User: The target is a Pseudomonadota protein containing a pyridoxamine 5'-phosphate oxidase N-terminal domain.

Its sequence, which may cover just one domain, is: MGTNQNRDDDIKLPEIADECRRFLASFQSTLLGTVDTDGRPDVSYAPVVNMDQAFYLLVSELSAHTGNMRRQGSAALLFIEDERDAAQIYARRRLSFSCHAQACDRDGETWKRLIPLFRDQFGPVVDTLVNLQDFFLFHLIPEHGRWVTGFGKAFRFKGIRFEDAEHLGPDQVKPRS

The starting minibinder, 72 residues long, is: MERIKELIRKFAENIMFHVFRYKFLNMPEGKRKGFFEYLKKQYGEETAEGMFEVFYYLDEDGLKKLARELRR

In silico complex, binder last:
């Protein structure tokens, strides 16, 4: 019987933060939500590097999501466990962010730091991509995030500050009808 | 212009398209016919023709034109 207990009784926020960090570290790519010129949602994906409390993408101007981010200055990221790994399909573990997005200057300080990391993570194909004039490094700065790790286990946080996560209880998630 | 944009959307999400585009841009002109035959064998004639149409369009001038249109 039994949800008359305090909502935080069984939740240890330091363990949640560690779990979230490990989950994020298991990904090499993100699902990417952007907004096109008509204001419609566009869904795609891109290889991603997570560093300095931010995300970085190496993307071509030929892909729709690049222009979308450049015009709107924003993007959404979704990291979600594979369906095959889910204990229950309605409760897939997932981590999402709303981000500001901006292009980095080619051969600037950020570019020089990040391109070697892309090369290390994704291999020699990166050497080819950086020599194409339409490839740009995008810096995605998280504003808000949500972490779902099971039924009734949803959290929100500012930026990518997992230590400051807030449990989303019934009063905060579900409006009264 | 609409046809070329459709082809770009079809191919741009595939990393191998960008690898092939890099090779095309850096190979001697005389080797491009052989490269086309290679792509035709790997992907079929229609796909190889589409890729080559985009490769020729996206030379330095074509890429500048497209970038201007996309930044509006």
């Amino acid at each position: 019987m039994g949800t008359n207990q305090n909502r935080d009784d069984d939740i240890k926020l330091p363990e949640i933060a560690d779990e979230c960090r490990r989950f994020l570290a298991s990904f090499q790519s993100t699902l990417l939500g952007t907004v096109d010129t008509d204001g419609r949602p566009d869904v795609s994906y891109a290889p991603v590097v997570n560093m300095d409390q931010a995300f970085y993408l190496l993307v071509s101007e030929l892909s729709a999501h690049t222009g979308n981010m450049r015009r709107q200055g924003s993007a959404a990221l979704l990291f979600i466990e594979d369906e095959r790994d889910a204990a229950q399909i309605y409760a897939r573990r997932r981590l999402s962010f709303s981000c500001h997005a901006q292009a980095c200057d080619r051969d600037g300080e950020t570019w020089k730091r990040l391109i070697p990391l892309f090369r290390d993570q994704f291999g020699p194909v990166v050497d080819t991509l950086v020599n194409l004039q339409d490839f740009f490094l995008f810096h995605l700065i998280p504003e808000h995030g949500r972490w779902v790790t099971g039924f009734g286990k949803a959290f929100r946080f500012k930026g990518i500050r997992f230590e400051d996560a807030e449990h989303l209880g019934p009063d905060q998630v579900k409006p009264r009808s | 212009m609409e046809r070329i944009k459709e082809l770009i959307r079809k191919f741009a999400e595939n990393i191998m398209f960008h690898v092939f585009r890099y090779k095309f841009l850096n190979m001697p002109e005389g080797k491009r016919k052989g490269f086309f035959e290679y792509l035709k064998k790997q992907y079929g004639e229609e796909t190889a023709e589409g890729m080559f149409e985009v490769f020729y369009y996206l030379d330095e001038d074509g890429l500048k034109k497209l970038a201007r249109e996309l930044r509006r």

Where does it sit on the target?

Reply: The site includes two target loops, Glu61 to Ser63 and Leu132 to Asp134, along with Phe135 on a strand and a helical stretch from Val125 to Asn131. All structures and binding outcomes here are computed predictions, with no laboratory measurement behind them.

User: Binder Arg72, at the chain's end, only brushes target Arg71. Would you tag the R72E design as better, worse or a tie?

Reply: A predicted tie, so the starting design remains the parent sequence, the one that edits build on. Glu72 grazes target Thr37, while binder Arg71 gains a salt bridge to target Glu61 and contact with target Arg70. The terminal residue is probably too peripheral for its charge to matter much.

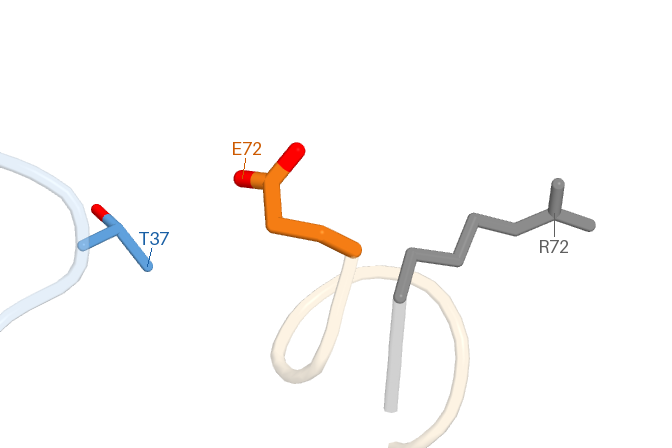
R72E near target Thr37, with the old side chain gray, the new one orange and the target blue. Only one of the repeated predictions is pictured each time, with dashes for its possible hydrogen bonds; the text follows the consensus of the predictions, so the two can differ.

User: Binder Leu58, in a loop, rests against target Leu62. Is L58Q a better binder, a worse one, or equivalent?

Reply: A worse binder, by prediction. The design has no reliable placement on the target, so its contacts are unknown. Polar glutamine is presumably a poorer partner for that leucine.

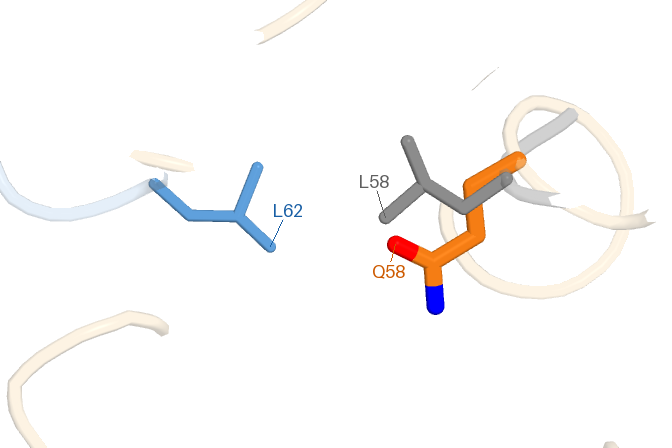
L58Q beside target Leu62.

User: In binder helix 2, Arg21 lies against target Leu132 and forms a salt bridge with Asp134. Would R21A hurt how this binder sticks?

Reply: Yes, it's predicted to hurt badly, and no trustworthy complex emerges. Arginine offers both a long hydrocarbon stem for the leucine and a positive tip for the aspartate. Alanine has neither the reach nor the charge, which likely explains the loss.

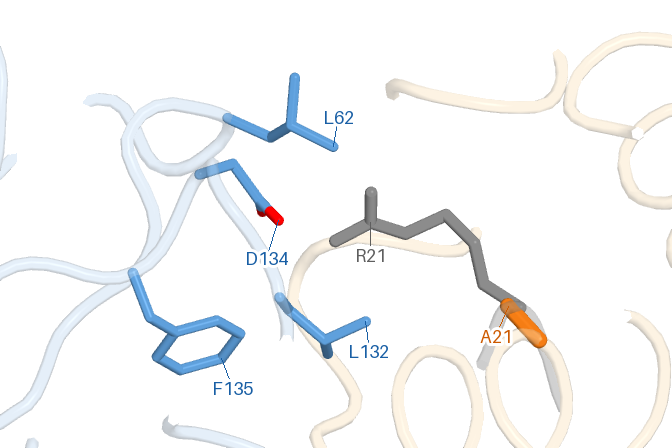
R21A with target Leu62, Leu132, Asp134 and Phe135.

User: Ala67, in binder helix 5, has no consistent contact with the target. How would you describe the impact of A67I on binding?

Reply: Strongly positive in the prediction, and this design becomes the parent sequence. Ile67 reaches target Glu61 and Asp134, touching both loops. Binder Leu70 now meets target Leu62, which binder Leu58 leaves, and binder Arg71 gains a salt bridge to target Glu61 and contact with target Arg70. The larger, branched side chain probably fills a gap and seats helix 5 more snugly.

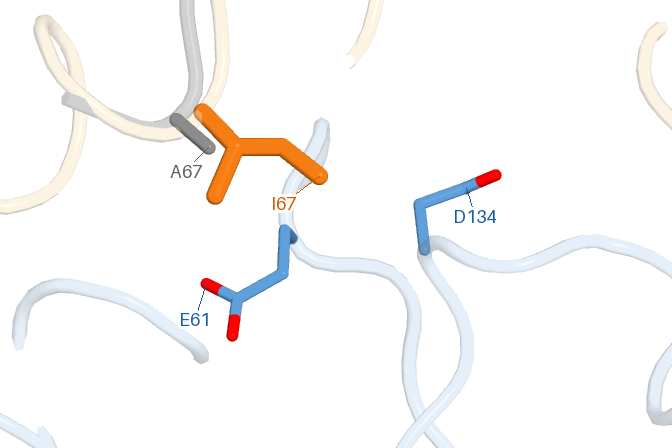
A67I with target Glu61 and Asp134.

User: In that helix, binder Leu70 touches target Leu62 and has a backbone hydrogen bond to target Arg71. Binder Arg71 pairs with target Glu61 and lies against target Arg70. Is L70H/R71A better, worse or a tie?

Reply: Worse, as modelled. His70 hydrogen-bonds to target Glu61 and touches Gly67, while Ala71 only skims target Arg70. Binder Leu58 and Leu66 pick up contacts on the target's Leu62 loop, but binder Ile67 loses target Asp134. The new contacts apparently fail to repay the lost ones, though neither edit can be blamed alone.

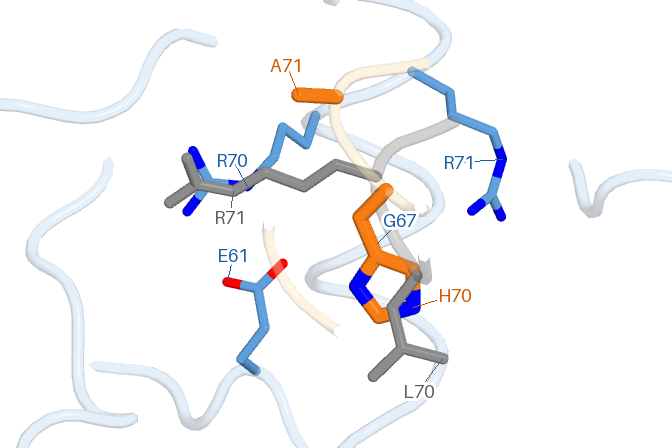
L70H/R71A with target Glu61, Gly67, Arg70 and Arg71, the old binder overlaid on the new pose.

User: V19E/L70A changes binder Val19, which grazes target Val125 and Thr128 from helix 2, and Leu70, a partner of target Leu62. Better binder, worse binder, or equivalent?

Reply: A far worse binder is predicted, with no dependable pose. Glutamate may bring a charge too near a nonpolar patch, and alanine may leave target Leu62 less covered. Either edit or both could be responsible.

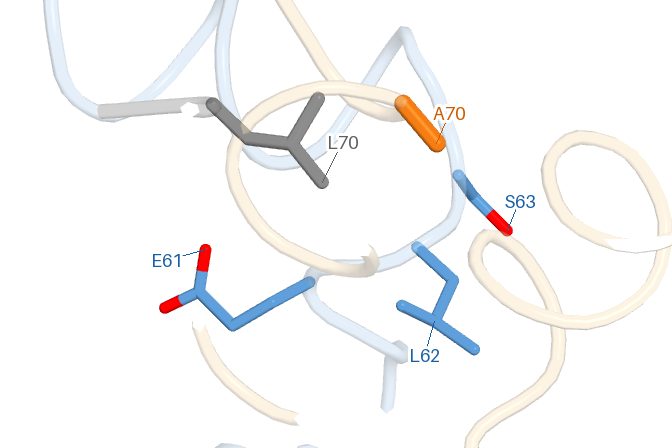
L70A overlaid on the parent's pose, with target Glu61, Leu62 and Ser63.

User: Tyr22, in binder helix 2, lies across target Thr128, Asn131 and Leu132. Would Y22S hurt binding?

Reply: Yes, a large loss is expected. Ser22 makes only glancing contact with target Thr128 and Leu132. Serine keeps a hydroxyl but drops the ring, which suggests that tyrosine's reach and broad surface are what this patch needs.

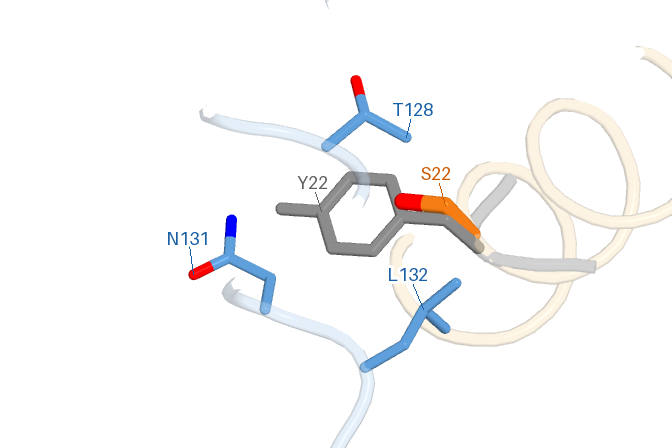
Y22S with target Thr128, Asn131 and Leu132.

User: In binder helix 5, Leu66 lightly touches target Leu62, and Arg71 sits by target Glu61 and Arg70. What is the impact of L66I/R71A?

Reply: Most likely negligible for predicted binding, so the parent sequence still carries only A67I. Ile66 also just brushes target Leu62, Ala71 skims target Thr37 and Arg71, and binder Ile67 loses target Asp134. The salt bridge to target Glu61 seems dispensable here, perhaps because removing the binder's arginine also relieves repulsion from target Arg70.

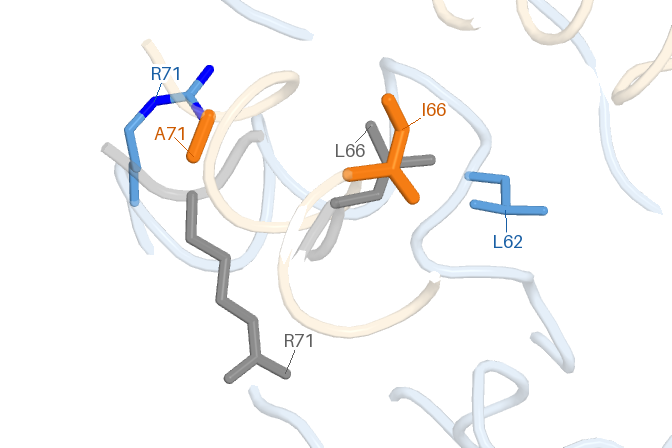
L66I/R71A with target Leu62 and Arg71, the old binder overlaid on the new pose.

User: Binder Ala12, in helix 1, sits against target Leu62, and binder His18, in helix 2, against target Phe135. How would you tag A12S/H18D: better, worse or tie?

Reply: Much worse in the prediction, which cannot place the binder with confidence. Serine adds a hydroxyl beside a leucine, and aspartate replaces a ring with a negative charge beside a phenylalanine. Both plausibly suit these oily surfaces poorly, but their effects can't be separated.

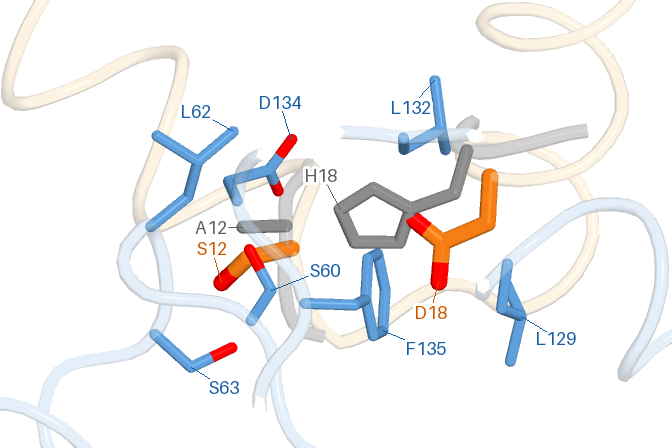
A12S/H18D overlaid on the parent's pose, with target residues including Leu62, Ser63, Asp134 and Phe135.

User: Ile15, in binder helix 2, nestles against target Val125 and Leu129, while binder His18 meets target Phe135. Is I15F/H18V a better, worse or equivalent binder?

Reply: A much worse binder, as computed, and no convincing pose appears. Both new side chains are hydrophobic, so that property alone seems insufficient. Phenylalanine might crowd the target helix, or valine might fall short of target Phe135.

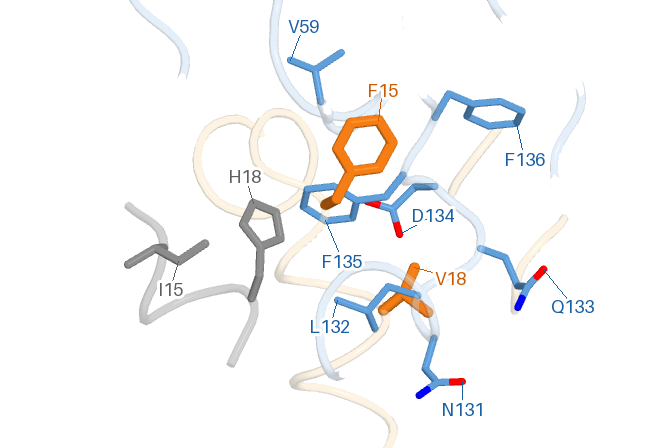
I15F/H18V overlaid on the parent's pose, with target Val59 and Asn131 through Phe136.

User: Would H18N alone, replacing the binder ring that touches target Phe135, hurt how it sticks?

Reply: Yes, it's predicted to hurt severely, leaving the binder's position uncertain. Asparagine can mimic some of histidine's hydrogen bonding but is not aromatic. A need for ring contact with target Phe135 would fit this result, as well as the designs containing aspartate or valine here.

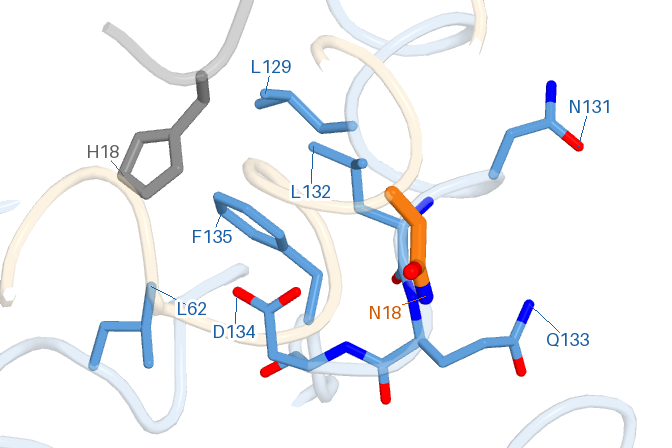
H18N overlaid on the parent's pose, with target residues including Leu129, Leu132 and Phe135.

User: In binder helix 2, Phe17 grazes target Leu62, and Tyr22 covers target Thr128, Asn131 and Leu132. How does F17L/Y22Q affect binding?

Reply: Very negatively, according to the prediction, with no reliable interface to inspect. Losing the tyrosine ring could be enough, as Y22S suggests, although the smaller side chain at binder position 17 may contribute too.

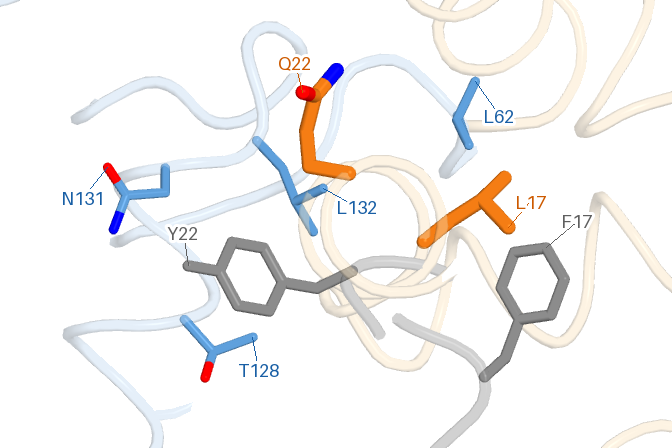
F17L/Y22Q overlaid on the parent's pose, with target Leu62, Thr128, Asn131 and Leu132.

User: R21I replaces the binder arginine that contacts target Leu132 and pairs with Asp134. Better, worse or tie?

Reply: Far worse, as predicted, and the binder finds no clear placement. Isoleucine could in principle cover a leucine, but it cannot form a salt bridge. Together with R21A, this points to a need for length and positive charge that nonpolar bulk doesn't meet.

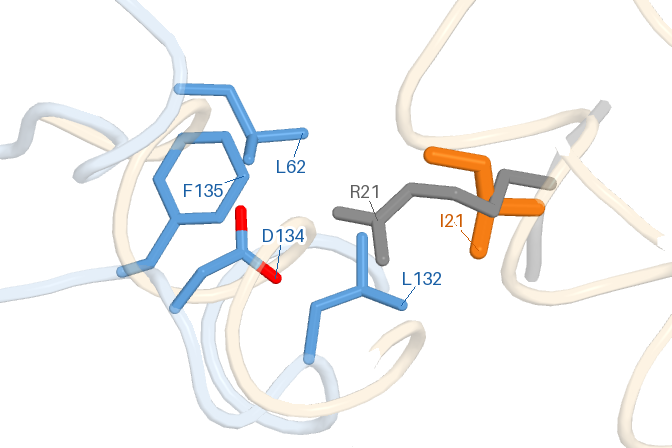
R21I overlaid on the parent's pose, with target Leu62, Leu132, Asp134 and Phe135.

User: Binder Glu13, in the loop between helices 1 and 2, hardly touches target Ser63. Does E13D give a better, worse or equivalent binder?

Reply: A better binder is predicted, and E13D joins A67I in the parent sequence. Asp13 forms a hydrogen bond with target Ser63. The charge is unchanged, so the likely benefit is geometric: a side chain one carbon shorter holds its carboxylate where the serine can meet it.

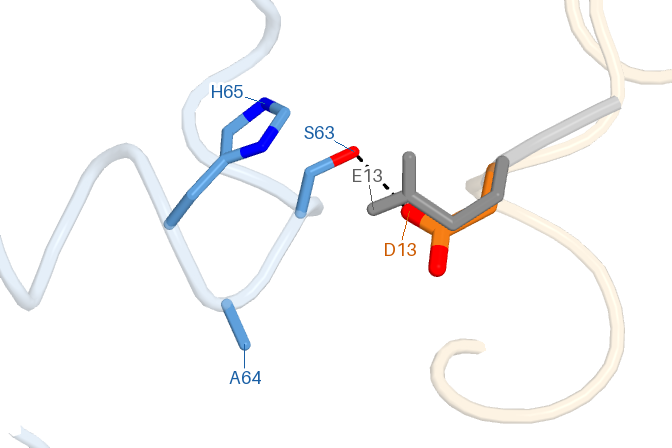
E13D with target Ser63, Ala64 and His65.

User: Binder Ile8, in helix 1, leans on target Leu62, while binder Arg68, in helix 5, has no lasting target contact. Would I8V/R68K hurt?

Reply: No, it's actually predicted to help, and both edits enter the parent sequence. Val8 still rests on target Leu62, and Lys68 also lacks a steady partner on the target. The contacts don't explain the gain or show which edit supplies it.

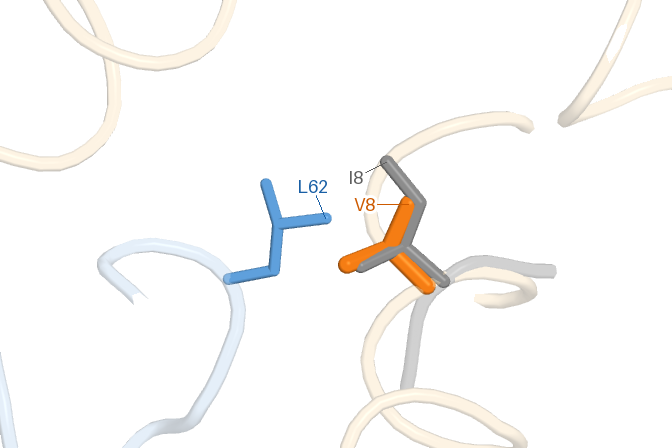
I8V beside target Leu62.

User: In this updated parent sequence, binder Arg21 still engages target Leu132 and Asp134. How would you describe the impact of R21A here?

Reply: Strongly negative, the prediction says. Ala21 keeps no stable contact with the target, and binder Ile15 loses target Val125. The gains elsewhere apparently cannot substitute for the arginine, which may also help hold the rest of helix 2 in place.

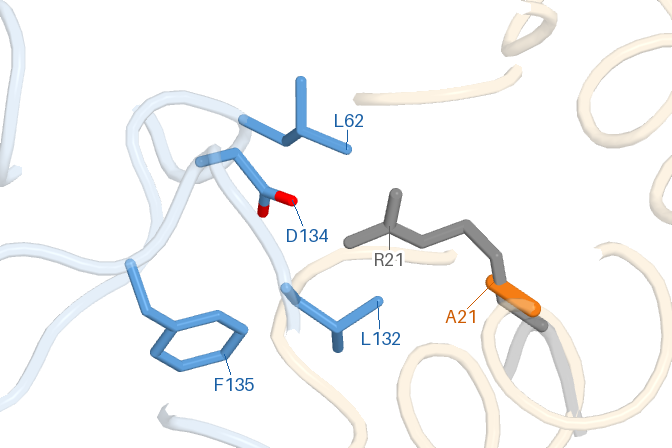
R21A with target Leu62, Leu132, Asp134 and Phe135.

User: Binder Leu70 lies against target Leu62, with a backbone hydrogen bond to target Arg71. Which tag fits L70K: better, worse or tie?

Reply: Worse, by a wide predicted margin. Lys70 still touches target Leu62 and hydrogen-bonds to its backbone, but the bond to target Arg71 is gone, and binder Leu66 loses its contact with target Leu62. A leucine-sized nonpolar side chain probably seats this helix better, which also fits the paired edits that put histidine or alanine here.

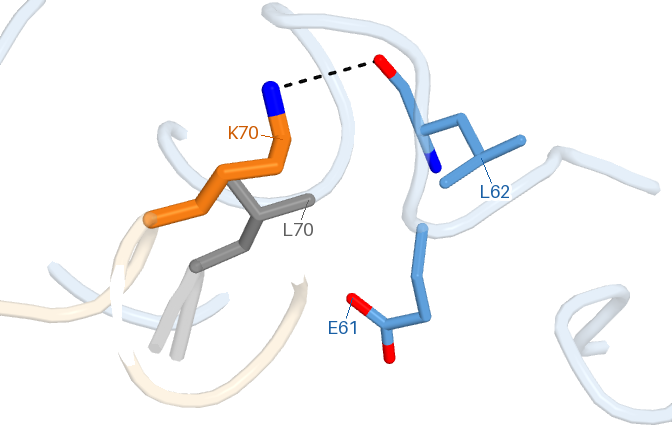
L70K with target Glu61 and Leu62.

User: Which design ranks highest overall?

Reply: The one carrying I8V/E13D/A67I/R68K. It is predicted to bind far better than the start, and its interface is modelled with confidence.

Its sequence is: MERIKELVRKFADNIMFHVFRYKFLNMPEGKRKGFFEYLKKQYGEETAEGMFEVFYYLDEDGLKKLIKELRR

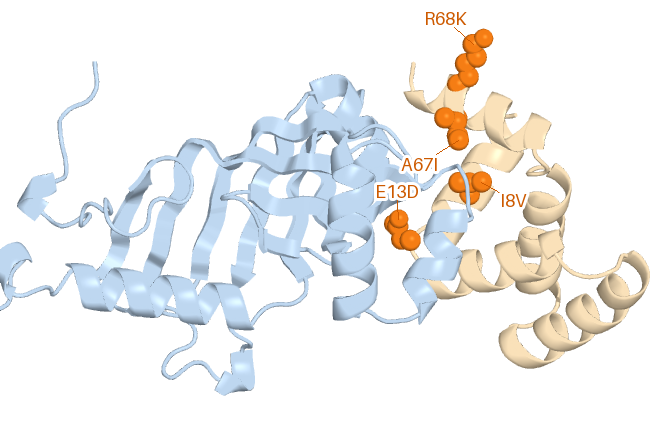
The whole final complex, with the target pale blue, the binder pale orange and side chains that differ from the start as orange spheres.

User: What does this target want from a binder?

Reply: On binder helix 2, the predictions favor a ring at His18 against target Phe135, a long positive side chain at Arg21 for target Leu132 and Asp134, and a broad aromatic at Tyr22 over target Thr128, Asn131 and Leu132. Single edits support all three. Binder Ile15 adds aliphatic contact with target Val125 and Leu129, though no design isolates its role.

Around target Leu62, they favor nonpolar side chains, supplied by binder Val8, Ala12, Leu66 and Leu70. They also favor a branched hydrophobic residue at binder position 67, spanning target Glu61 and Asp134, and a short hydrogen-bond acceptor at position 13 for target Ser63. Binder positions 71 and 72 look more tolerant.

The changes to avoid are removing the rings at binder positions 18 and 22, trading Arg21 for a shorter neutral residue, and putting a charged side chain such as lysine at position 70.